# A minibinder against mannose-1-phosphate guanylyltransferase

The binder covers a surface formed by a helix, a neighbouring strand and the end of another helix on its target, mannose-1-phosphate guanylyltransferase from a Gammaproteobacteria bacterium. All structures and binding outcomes here are computed predictions, not measurements.

Target sequence: MKAFMLAAGKGKRLLPFTEDNPKPLIKVGGISLIEHNLLSLRKSNIEEVVINLHHFGEKIINLLGDGSRYGMKISYSIEEELLGTGGGINKALHHFDEPFIVLSGDTWSQFNMEYLSLDPDVLAHMVLVPNPESNFEGDVALVDGRVKVNKTLDQYTFSGISILSPELFINKEVEKFELWKDLLMPATEADLVSGEIYHGNFKNLNTLEDVEKLDCILSEE

Starting binder: QKKDSDSGDFFDSIAKDDGVDEDDAEEVTEEFFKQLAKNNKNGDVSAEEIQKKFKEFLEERRERRRQ

Modelled complex:
């Protein structure tokens, strides 16, 4: 199992913090958020990751190197121009012959990815969470293990963790596009996206308060 | 130098070994990354390839500074 980590954007705004420091490099519990995500991959027995870079890419490479310090083999996909979440993965798609994990570099969770797999009849599987305060309305519904775009059903929030088939990207050019809008939503409408709900610890770090709360929790240990 | 053992100093250690002034290291590394991003046609680089290209970049930088 290989993974792709989204790290090319500035991250969601943590103004005023993100003007001078990229969100993946913000420290919580003594290490950066991106290091937490690498350790989460390693704990899930995932040893190979592709990280896309654009903003502050030199700082990320300087910190992470070849990844051996984390028990990881890191390959970098450097984007001269931002390609969006879908375009960034598609540019690096030659790394992946089989279903692969995608995670966002701007979230934190204790989710164990080790047993994630993709059923043959779907092209993607999304890990969902109960709606946090920052996203009360949620993103999608889940019915009998299938993701649905239906606002009349109970909503859940996408965690940023998924497993994707390389076939999801068939006939896509190397260009700017978004993973949800341009690939996952059409696949969901075609009933080709499965999902599950994770009820454990998950944080989307959108504010200074979010960072401080998590830092307090991790520092108490 | 505790930075060399735990701080994630992939570029900083190479620049130091090449004799780049510590005050210049961040700017030199940022310049290299911009060049790497512009010249990388498929965007796919390993840490080993980055290290090789950075050492070549520093060699070219030294050559320009002698002239």
């Amino acid at each position: 199992m290989k993974a792709f980590m989204l790290a090319a954007g500035k991250g969601k705004r943590l103004l005023p913090f993100t003007e001078d420091n990229p969100k993946p490099l913000i420290k919580v519990g003594g290490i950066s958020l991106i290091e937490h995500n690498l350790l989460s991959l390693r704990k899930s027995n995932i040893e190979e990751v592709v990280i896309n870079l654009h903003h502050f890419g030199e700082k990320i490479i300087n910190l992470l190197g070849d990844g051996s310090r984390y028990g990881m083999k890191i390959s970098y996909s450097i984007e001269e121009e931002l390609l969006g979440t879908g375009g960034g993965i598609n540019k690096a798609l030659h790394h992946f012959d089989e279903p692969f994990i995608v995670l966002s570099g701007d979230t934190w969770s204790q989710f164990n990815m080790e047993y994630l797999s993709l059923d043959p009849d779907v092209l993607a599987h999304m890990v969902l969470v109960p709606n946090p305060e920052s996203n009360f309305e949620g993103d999608v519904a889940l019915v009998d293990g299938r993701v649905k775009v239906n606002k009349t059903l109970d909503q859940y929030t996408f965690s940023g963790i998924s497993i994707l088939s390389p076939e999801l990207f068939i006939n896509k050019e190397v260009e700017k596009f978004e993973l949800w809008k341009d690939l996952l939503m059409p696949a969901t409408e075609a009933d080709l996206v499965s999902g599950e709900i994770y009820h454990g610890n998950f944080k989307n770090l959108n504010t200074l308060e979010d960072v401080e709360k998590l830092d307090c929790i991790l520092s108490e240990e | 130098q505790k930075k060399d053992s735990d701080s994630g100093d992939f570029f900083d250690s190479i620049a130091k070994d090449d004799g780049v002034d510590e005050d210049d290291a961040e700017e030199v590394t940022e310049e290299f990354f911009k060049q790497l991003a512009k010249n990388n046609k498929n965007g796919d680089v390993s840490a080993e390839e980055i290290q090789k290209k950075f050492k070549e970049f520093l060699e070219e930088r030294r050559e320009r500074r002698r002239q």

Each step edits the reference, the best design so far, and only a variant that ranks higher replaces it. Target residues are marked as such; all others belong to the binder.

## The loops and the central helix

Q: Step 1 puts glycine in place of Ser7, a loop residue that grazes target Arg69. Does the small polar side chain matter?

A: The edit is predicted to be neutral and is not kept. Gly7 brushes target Leu63 and Arg69, so the serine probably adds little.

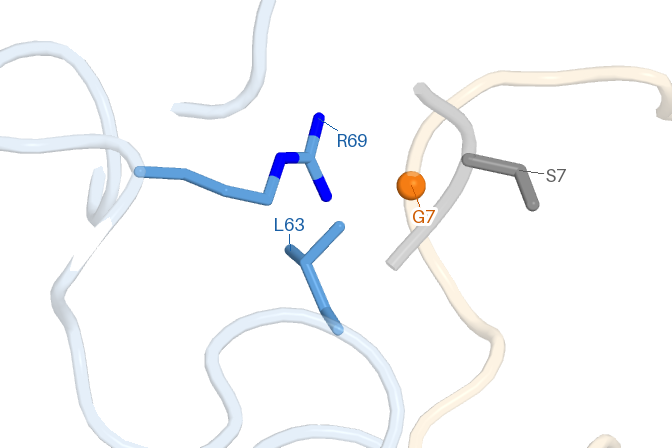
Glycine in place of Ser7 near target Leu63 and Arg69, with the old side chain gray, the new residue orange and target residues blue. The close-ups each come from a single predicted structure, whose polar contacts are dashed; some don't hold up in repeat predictions, and the text doesn't count them.

Q: Step 2 puts aspartate in place of Gly8, glycine in place of Asp9 and leucine in place of Phe33. Gly8 skims the target, and Asp9 shares a backbone hydrogen bond with target Asn62. Phe33, on the central helix, nestles against target Leu53, Gly57, Glu58, Ile61 and Ile78. What follows?

A: The variant is predicted to bind worse. The binder shifts, Leu33 rests against target Glu58 and Asn62, and Phe10 leaves target Ile61 and Asn62. Losing the ring may be responsible, but the edits are not separated.

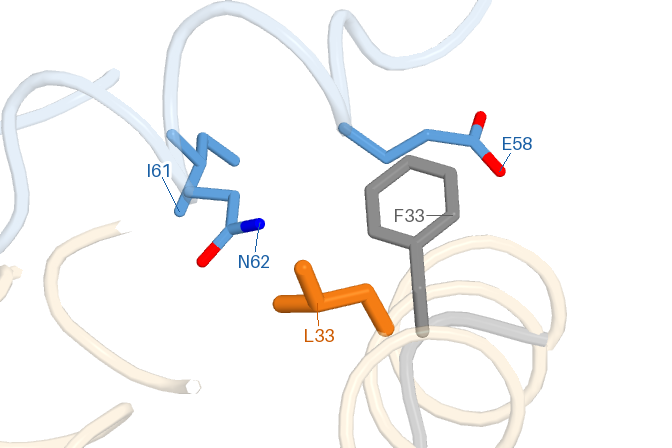
Leucine in place of Phe33 by target Glu58, Ile61 and Asn62, with the old binder overlaid on the new pose.

Q: Loop residue Asn42 lightly touches target Lys91 and His94. How does step 3, aspartate in place of Asn42, fare?

A: It ranks about level, so Asn42 stays. Asp42 only grazes target His94, and its charge apparently finds no partner.

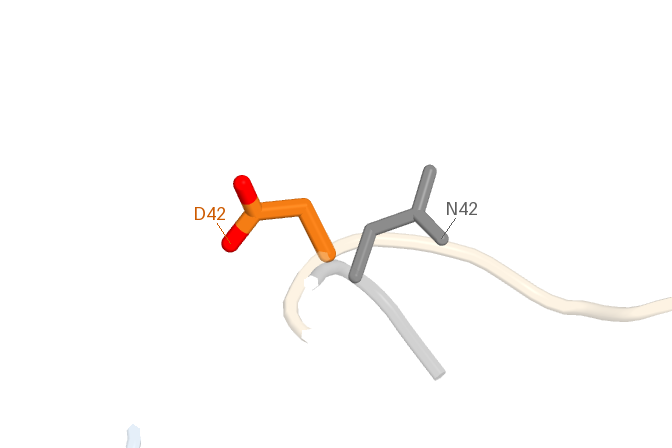
Aspartate in place of Asn42, with no target residue close enough to show.

## The paired strand and the packing beside it

Q: Step 4 puts phenylalanine in place of Val45, a strand residue that pairs its backbone with target Tyr76 and leans on target Ile78. What does a ring do here?

A: The variant outperforms in silico and becomes the reference. Phe45 keeps the same contacts, while Asp44 gains a hydrogen bond to target Ser77 and a salt bridge to target Lys91. The benefit may come indirectly, through how the strand sits.

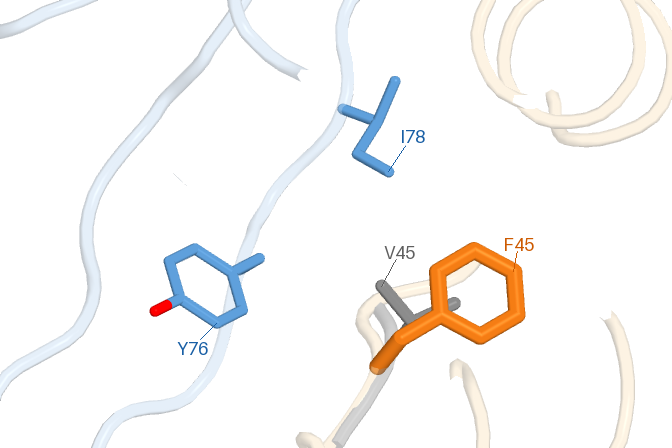
Phenylalanine in place of Val45 beside target Tyr76 and Ile78.

Q: Step 5 combines serine in place of Gly8, asparagine in place of Asp9 and leucine in place of Phe33. The loop pair lies by target Asn62, and the ring reaches target Leu53. How does this rank?

A: It ranks far lower. Ser8 has no lasting contact, Asn9 touches target Asn62 without the backbone bond, and Leu33 keeps the ring's partners except target Leu53. Poorer filling of that hydrophobic patch and a looser loop could both contribute.

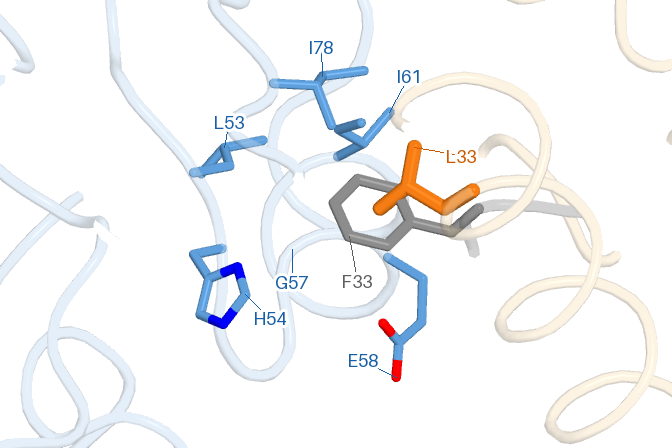
Leucine in place of Phe33 among target Leu53, His54, Gly57, Glu58, Ile61 and Ile78.

Q: Step 6 puts threonine in place of Lys38, threonine in place of Asp44 and alanine in place of Phe45. Lys38 lies against target Glu80, Asp44 bonds to target Ser77, Lys91, His94 and His95, and Phe45 meets target Ile78. What is the net effect?

A: Predicted binding hardly changes, and the reference stands. Thr38 grazes target Glu80, and Ala45 keeps only its backbone bond. Thr44 lies against target Tyr76, Ser77 and His95, hydrogen bonding to the last, which may offset the losses.

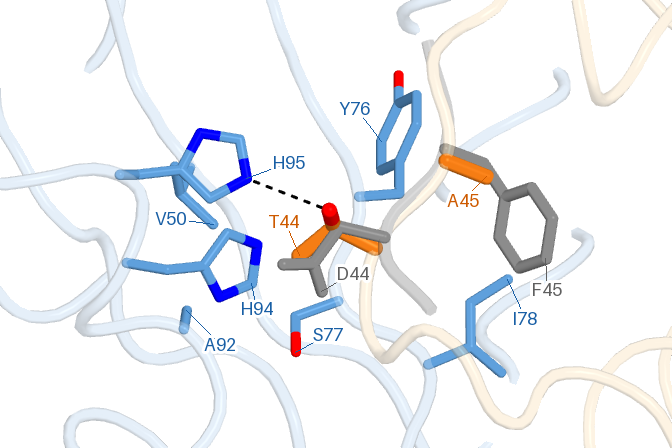
Threonine in place of Asp44 and alanine in place of Phe45, near target Tyr76, Ser77, Ile78 and His95.

Q: Leu36, on the central helix, also presses against target Ile78. What happens in step 7, with valine in place of Leu36?

A: The design underperforms in silico. Val36 scarcely reaches target Ile78, probably because it is shorter; valine also suits helices less well.

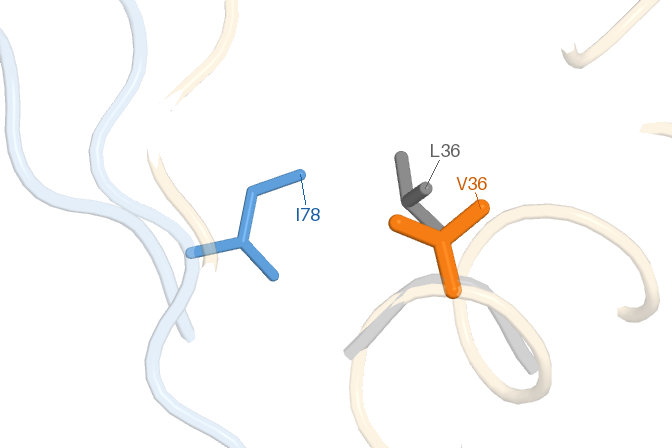
Valine in place of Leu36 next to target Ile78.

## The helices facing target Glu58

Q: Glu30, on the central helix, sits against target Glu58, bringing like charges together. What comes of leucine in place of Glu30 in step 8?

A: The ranking is much the same, so Glu30 remains. Leu30 keeps the contact without the charge, suggesting that the repulsion costs little.

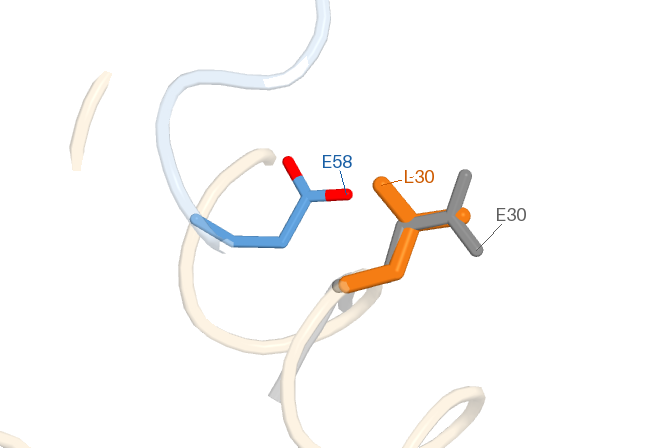
Leucine in place of Glu30 beside target Glu58.

Q: Step 9 puts leucine in place of Ala37, alanine in place of Lys38 and aspartate in place of Ser46. Both helix residues contact target Glu80, while Ser46, on the strand, skims target Ile74. How does the design respond?

A: It is predicted to bind far worse. Leu37 meets target Ile78, Ala38 loses contact and Asp46 stays peripheral. The binder shifts: Lys41 engages target Glu80, but Asp9 and Phe10 lose contacts with target Asn62. Bulk at position 37 may displace it, though no edit is isolated.

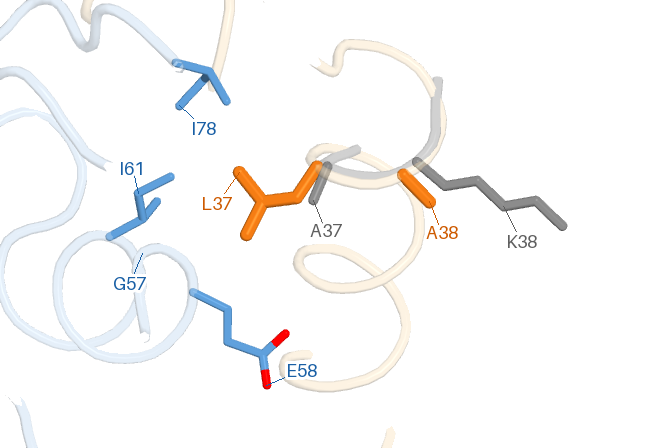
Leucine in place of Ala37 and alanine in place of Lys38, with target Gly57, Glu58, Ile61 and Ile78 and the old binder overlaid on the new pose.

Q: Step 10 puts tyrosine in place of Glu30, the neighbour of target Glu58. How does an aromatic side chain compare?

A: This edit is predicted to be strongly deleterious. The variant has no reliable placement on the target, so contacts cannot explain the result. The rigid ring may be too bulky here.

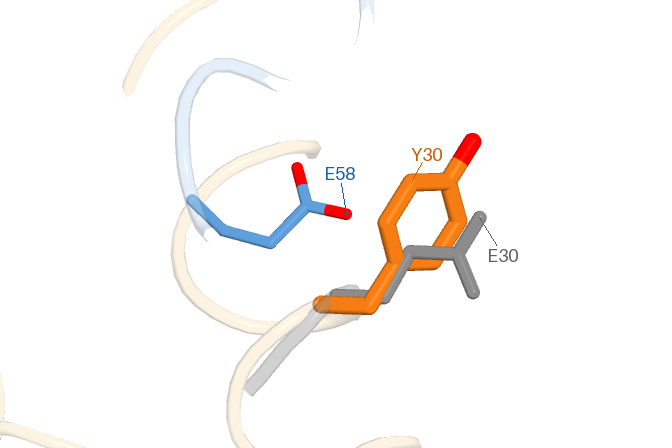
Tyrosine in place of Glu30 near target Glu58, with the variant overlaid on the reference pose.

Q: Phe11, on the first helix, rests on target Glu58, Ile61 and Asn62, with a backbone hydrogen bond to the last. What about leucine in place of Phe11, in step 11?

A: The variant is predicted to bind better and becomes the reference. Leu11 keeps those contacts, Ile50 settles against target Ile61, and Thr29 leaves target Glu58. The smaller side chain may let its neighbours fit more snugly.

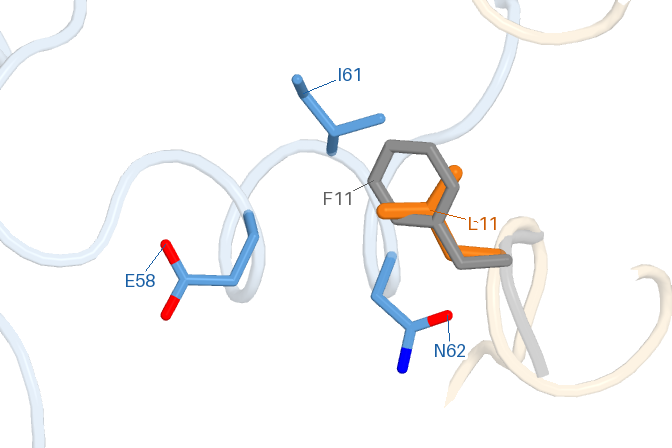
Leucine in place of Phe11 against target Glu58, Ile61 and Asn62.

Q: Step 12 puts glutamine in place of Glu30, which still abuts target Glu58. Does an uncharged residue of similar shape change anything?

A: It performs about equally in silico and is set aside. Gln30 holds the same contact, again implying that charge matters little here.

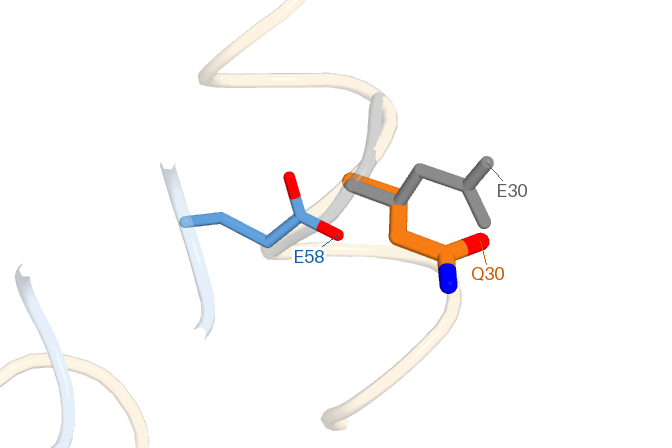
Glutamine in place of Glu30 beside target Glu58.

Q: Step 13 puts histidine in place of Phe33, whose partners include target Leu53, Ile61 and Ile78. What does exchanging rings do?

A: The design ranks far lower. His33 hydrogen bonds to the backbone of target His54 but loses target Leu53 and Ile61. A smaller, polar ring probably fills this greasy patch poorly, consistent with both leucine variants also missing target Leu53.

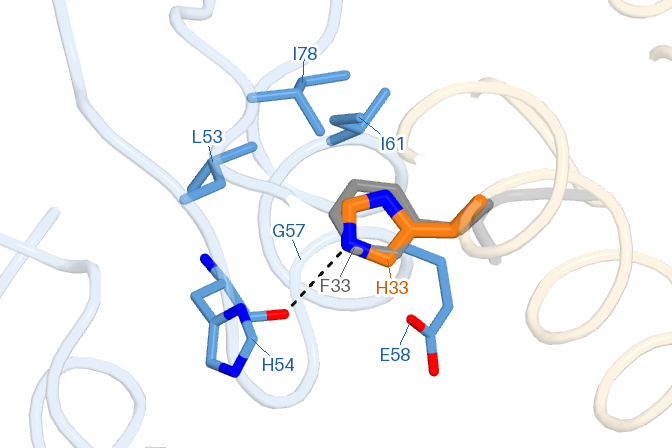
Histidine in place of Phe33 among target Leu53, His54, Gly57, Glu58, Ile61 and Ile78.

## The rims near target Arg69 and Lys91

Q: Loop residue Asp6 brushes target Leu63 and Arg69. What does glycine in place of Asp6 do in step 14?

A: The predicted effect is neutral, and Asp6 stays. Gly6 only skims target Leu63, so this position seems to bear little load.

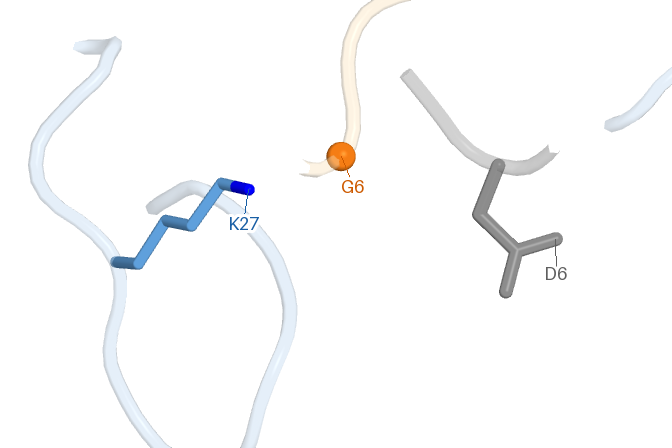
Glycine in place of Asp6 near target Lys27, with the old binder overlaid on the new pose.

Q: Step 15 puts serine in place of Asp6, aspartate in place of Gly8 and phenylalanine in place of Leu11. The loop pair grazes target Leu63 and Arg69, while Leu11 sits on target Glu58, Ile61 and Asn62. Where does this land?

A: It underperforms in silico. Ser6 and Asp8 make no lasting contact, Phe11 keeps leucine's partners, and Asp9 loses its backbone bond to target Asn62. Undoing step 11 may explain the decline, though losing Gly8 could contribute.

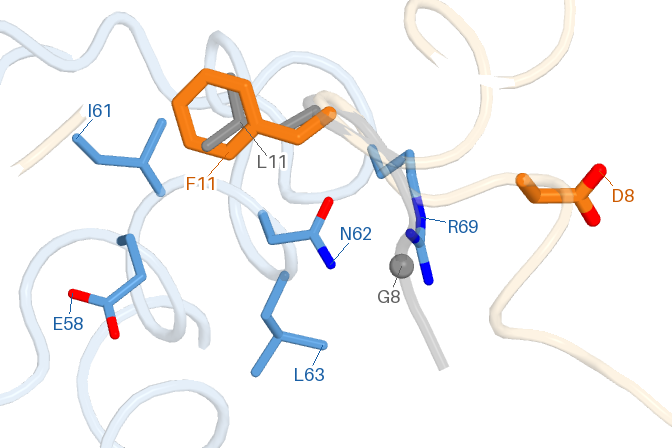
Phenylalanine in place of Leu11 and aspartate in place of Gly8, near target Glu58, Ile61, Asn62, Leu63 and Arg69.

Q: Step 16 puts arginine in place of Asp6, serine in place of Glu30 and arginine in place of Asn42. The old residues lie by target Arg69, Glu58 and Lys91, respectively. Does a more positive binder differ?

A: Its rank hardly moves, and nothing is kept. Arg6 gains a backbone hydrogen bond to target Arg69, while Ser30 and Arg42 only brush their partners. Small gains and losses may cancel.

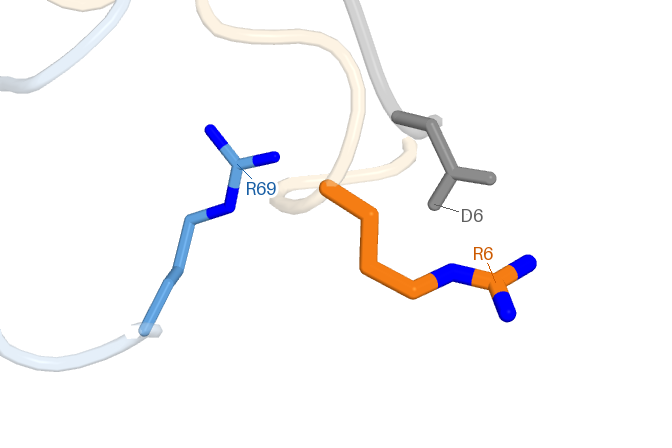
Arginine in place of Asp6 beside target Arg69.

Q: Step 17 puts asparagine in place of Asp6, glycine in place of Asp9 and threonine in place of Asn42. Asp6 skims the rim, Asp9 pairs its backbone with target Asn62, and Asn42 leans on target Lys91. What results?

A: Together they are predicted to be neutral, leaving the reference unchanged. Asn6 loses contact, Gly9 merely grazes target Asn62, and Thr42 gains a backbone hydrogen bond to target Lys91. Asp9 therefore seems replaceable in this setting.

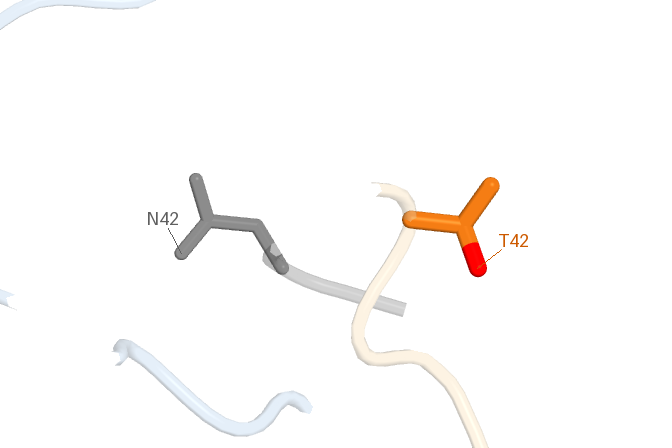
Threonine in place of Asn42, with the old binder overlaid on the new pose and no target residue near enough to show.

Q: Step 18 puts glycine in place of Ser7, arginine in place of Lys38 and isoleucine in place of Asp44. Ser7 brushes target Leu63, Lys38 meets target Glu80, and Asp44 makes polar bonds to target Ser77, Lys91, His94 and His95. How does the exchange fare?

A: The variant ranks higher, and all its edits are kept. Gly7 forms a backbone hydrogen bond to target Arg69, Arg38 skims target Glu80, and Ile44 lies against target Ser77, Lys91, Ala92 and His95. Nonpolar packing may serve better than polar bonds that compete with water, but no edit can be credited alone.

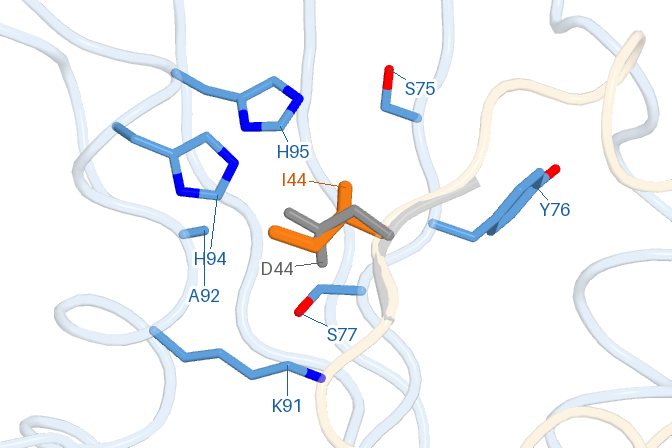
Isoleucine in place of Asp44 near target Ser77, Lys91, Ala92, His94 and His95.

## The whole interface

The best design comes from step 18 and is predicted to bind far better than the start. It carries glycine in place of Ser7, leucine in place of Phe11, arginine in place of Lys38, isoleucine in place of Asp44 and phenylalanine in place of Val45.

Final binder: QKKDSDGGDFLDSIAKDDGVDEDDAEEVTEEFFKQLARNNKNGIFSAEEIQKKFKEFLEERRERRRQ

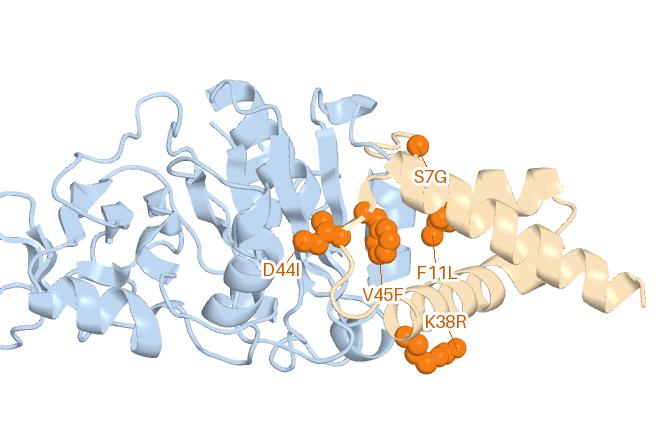
The final complex, with the target pale blue, the binder pale orange and side chains that differ from the start as orange spheres.

The predictions favor a hydrophobic centre over target Leu53, Ile61 and Ile78, with phenylalanine at binder position 33 and leucine at 36. On one side, Phe10 and Leu11 cover the target helix while the surrounding backbone hydrogen bonds to target Asn62; leucine is preferred to phenylalanine at 11. On the other, Gly43 and Phe45 pair with the target strand. Phenylalanine outranks valine at 45, although alanine is tolerated alongside other edits, and position 44 needs no charge, accepting threonine or isoleucine in combinations.

Positions 6, 7, 30 and 42 allow variety, but the predictions disfavor tyrosine at 30, histidine at 33 and valine at 36. Leucine at 33 or 37 and replacements of Gly8 also look risky, though they appear only together with other edits.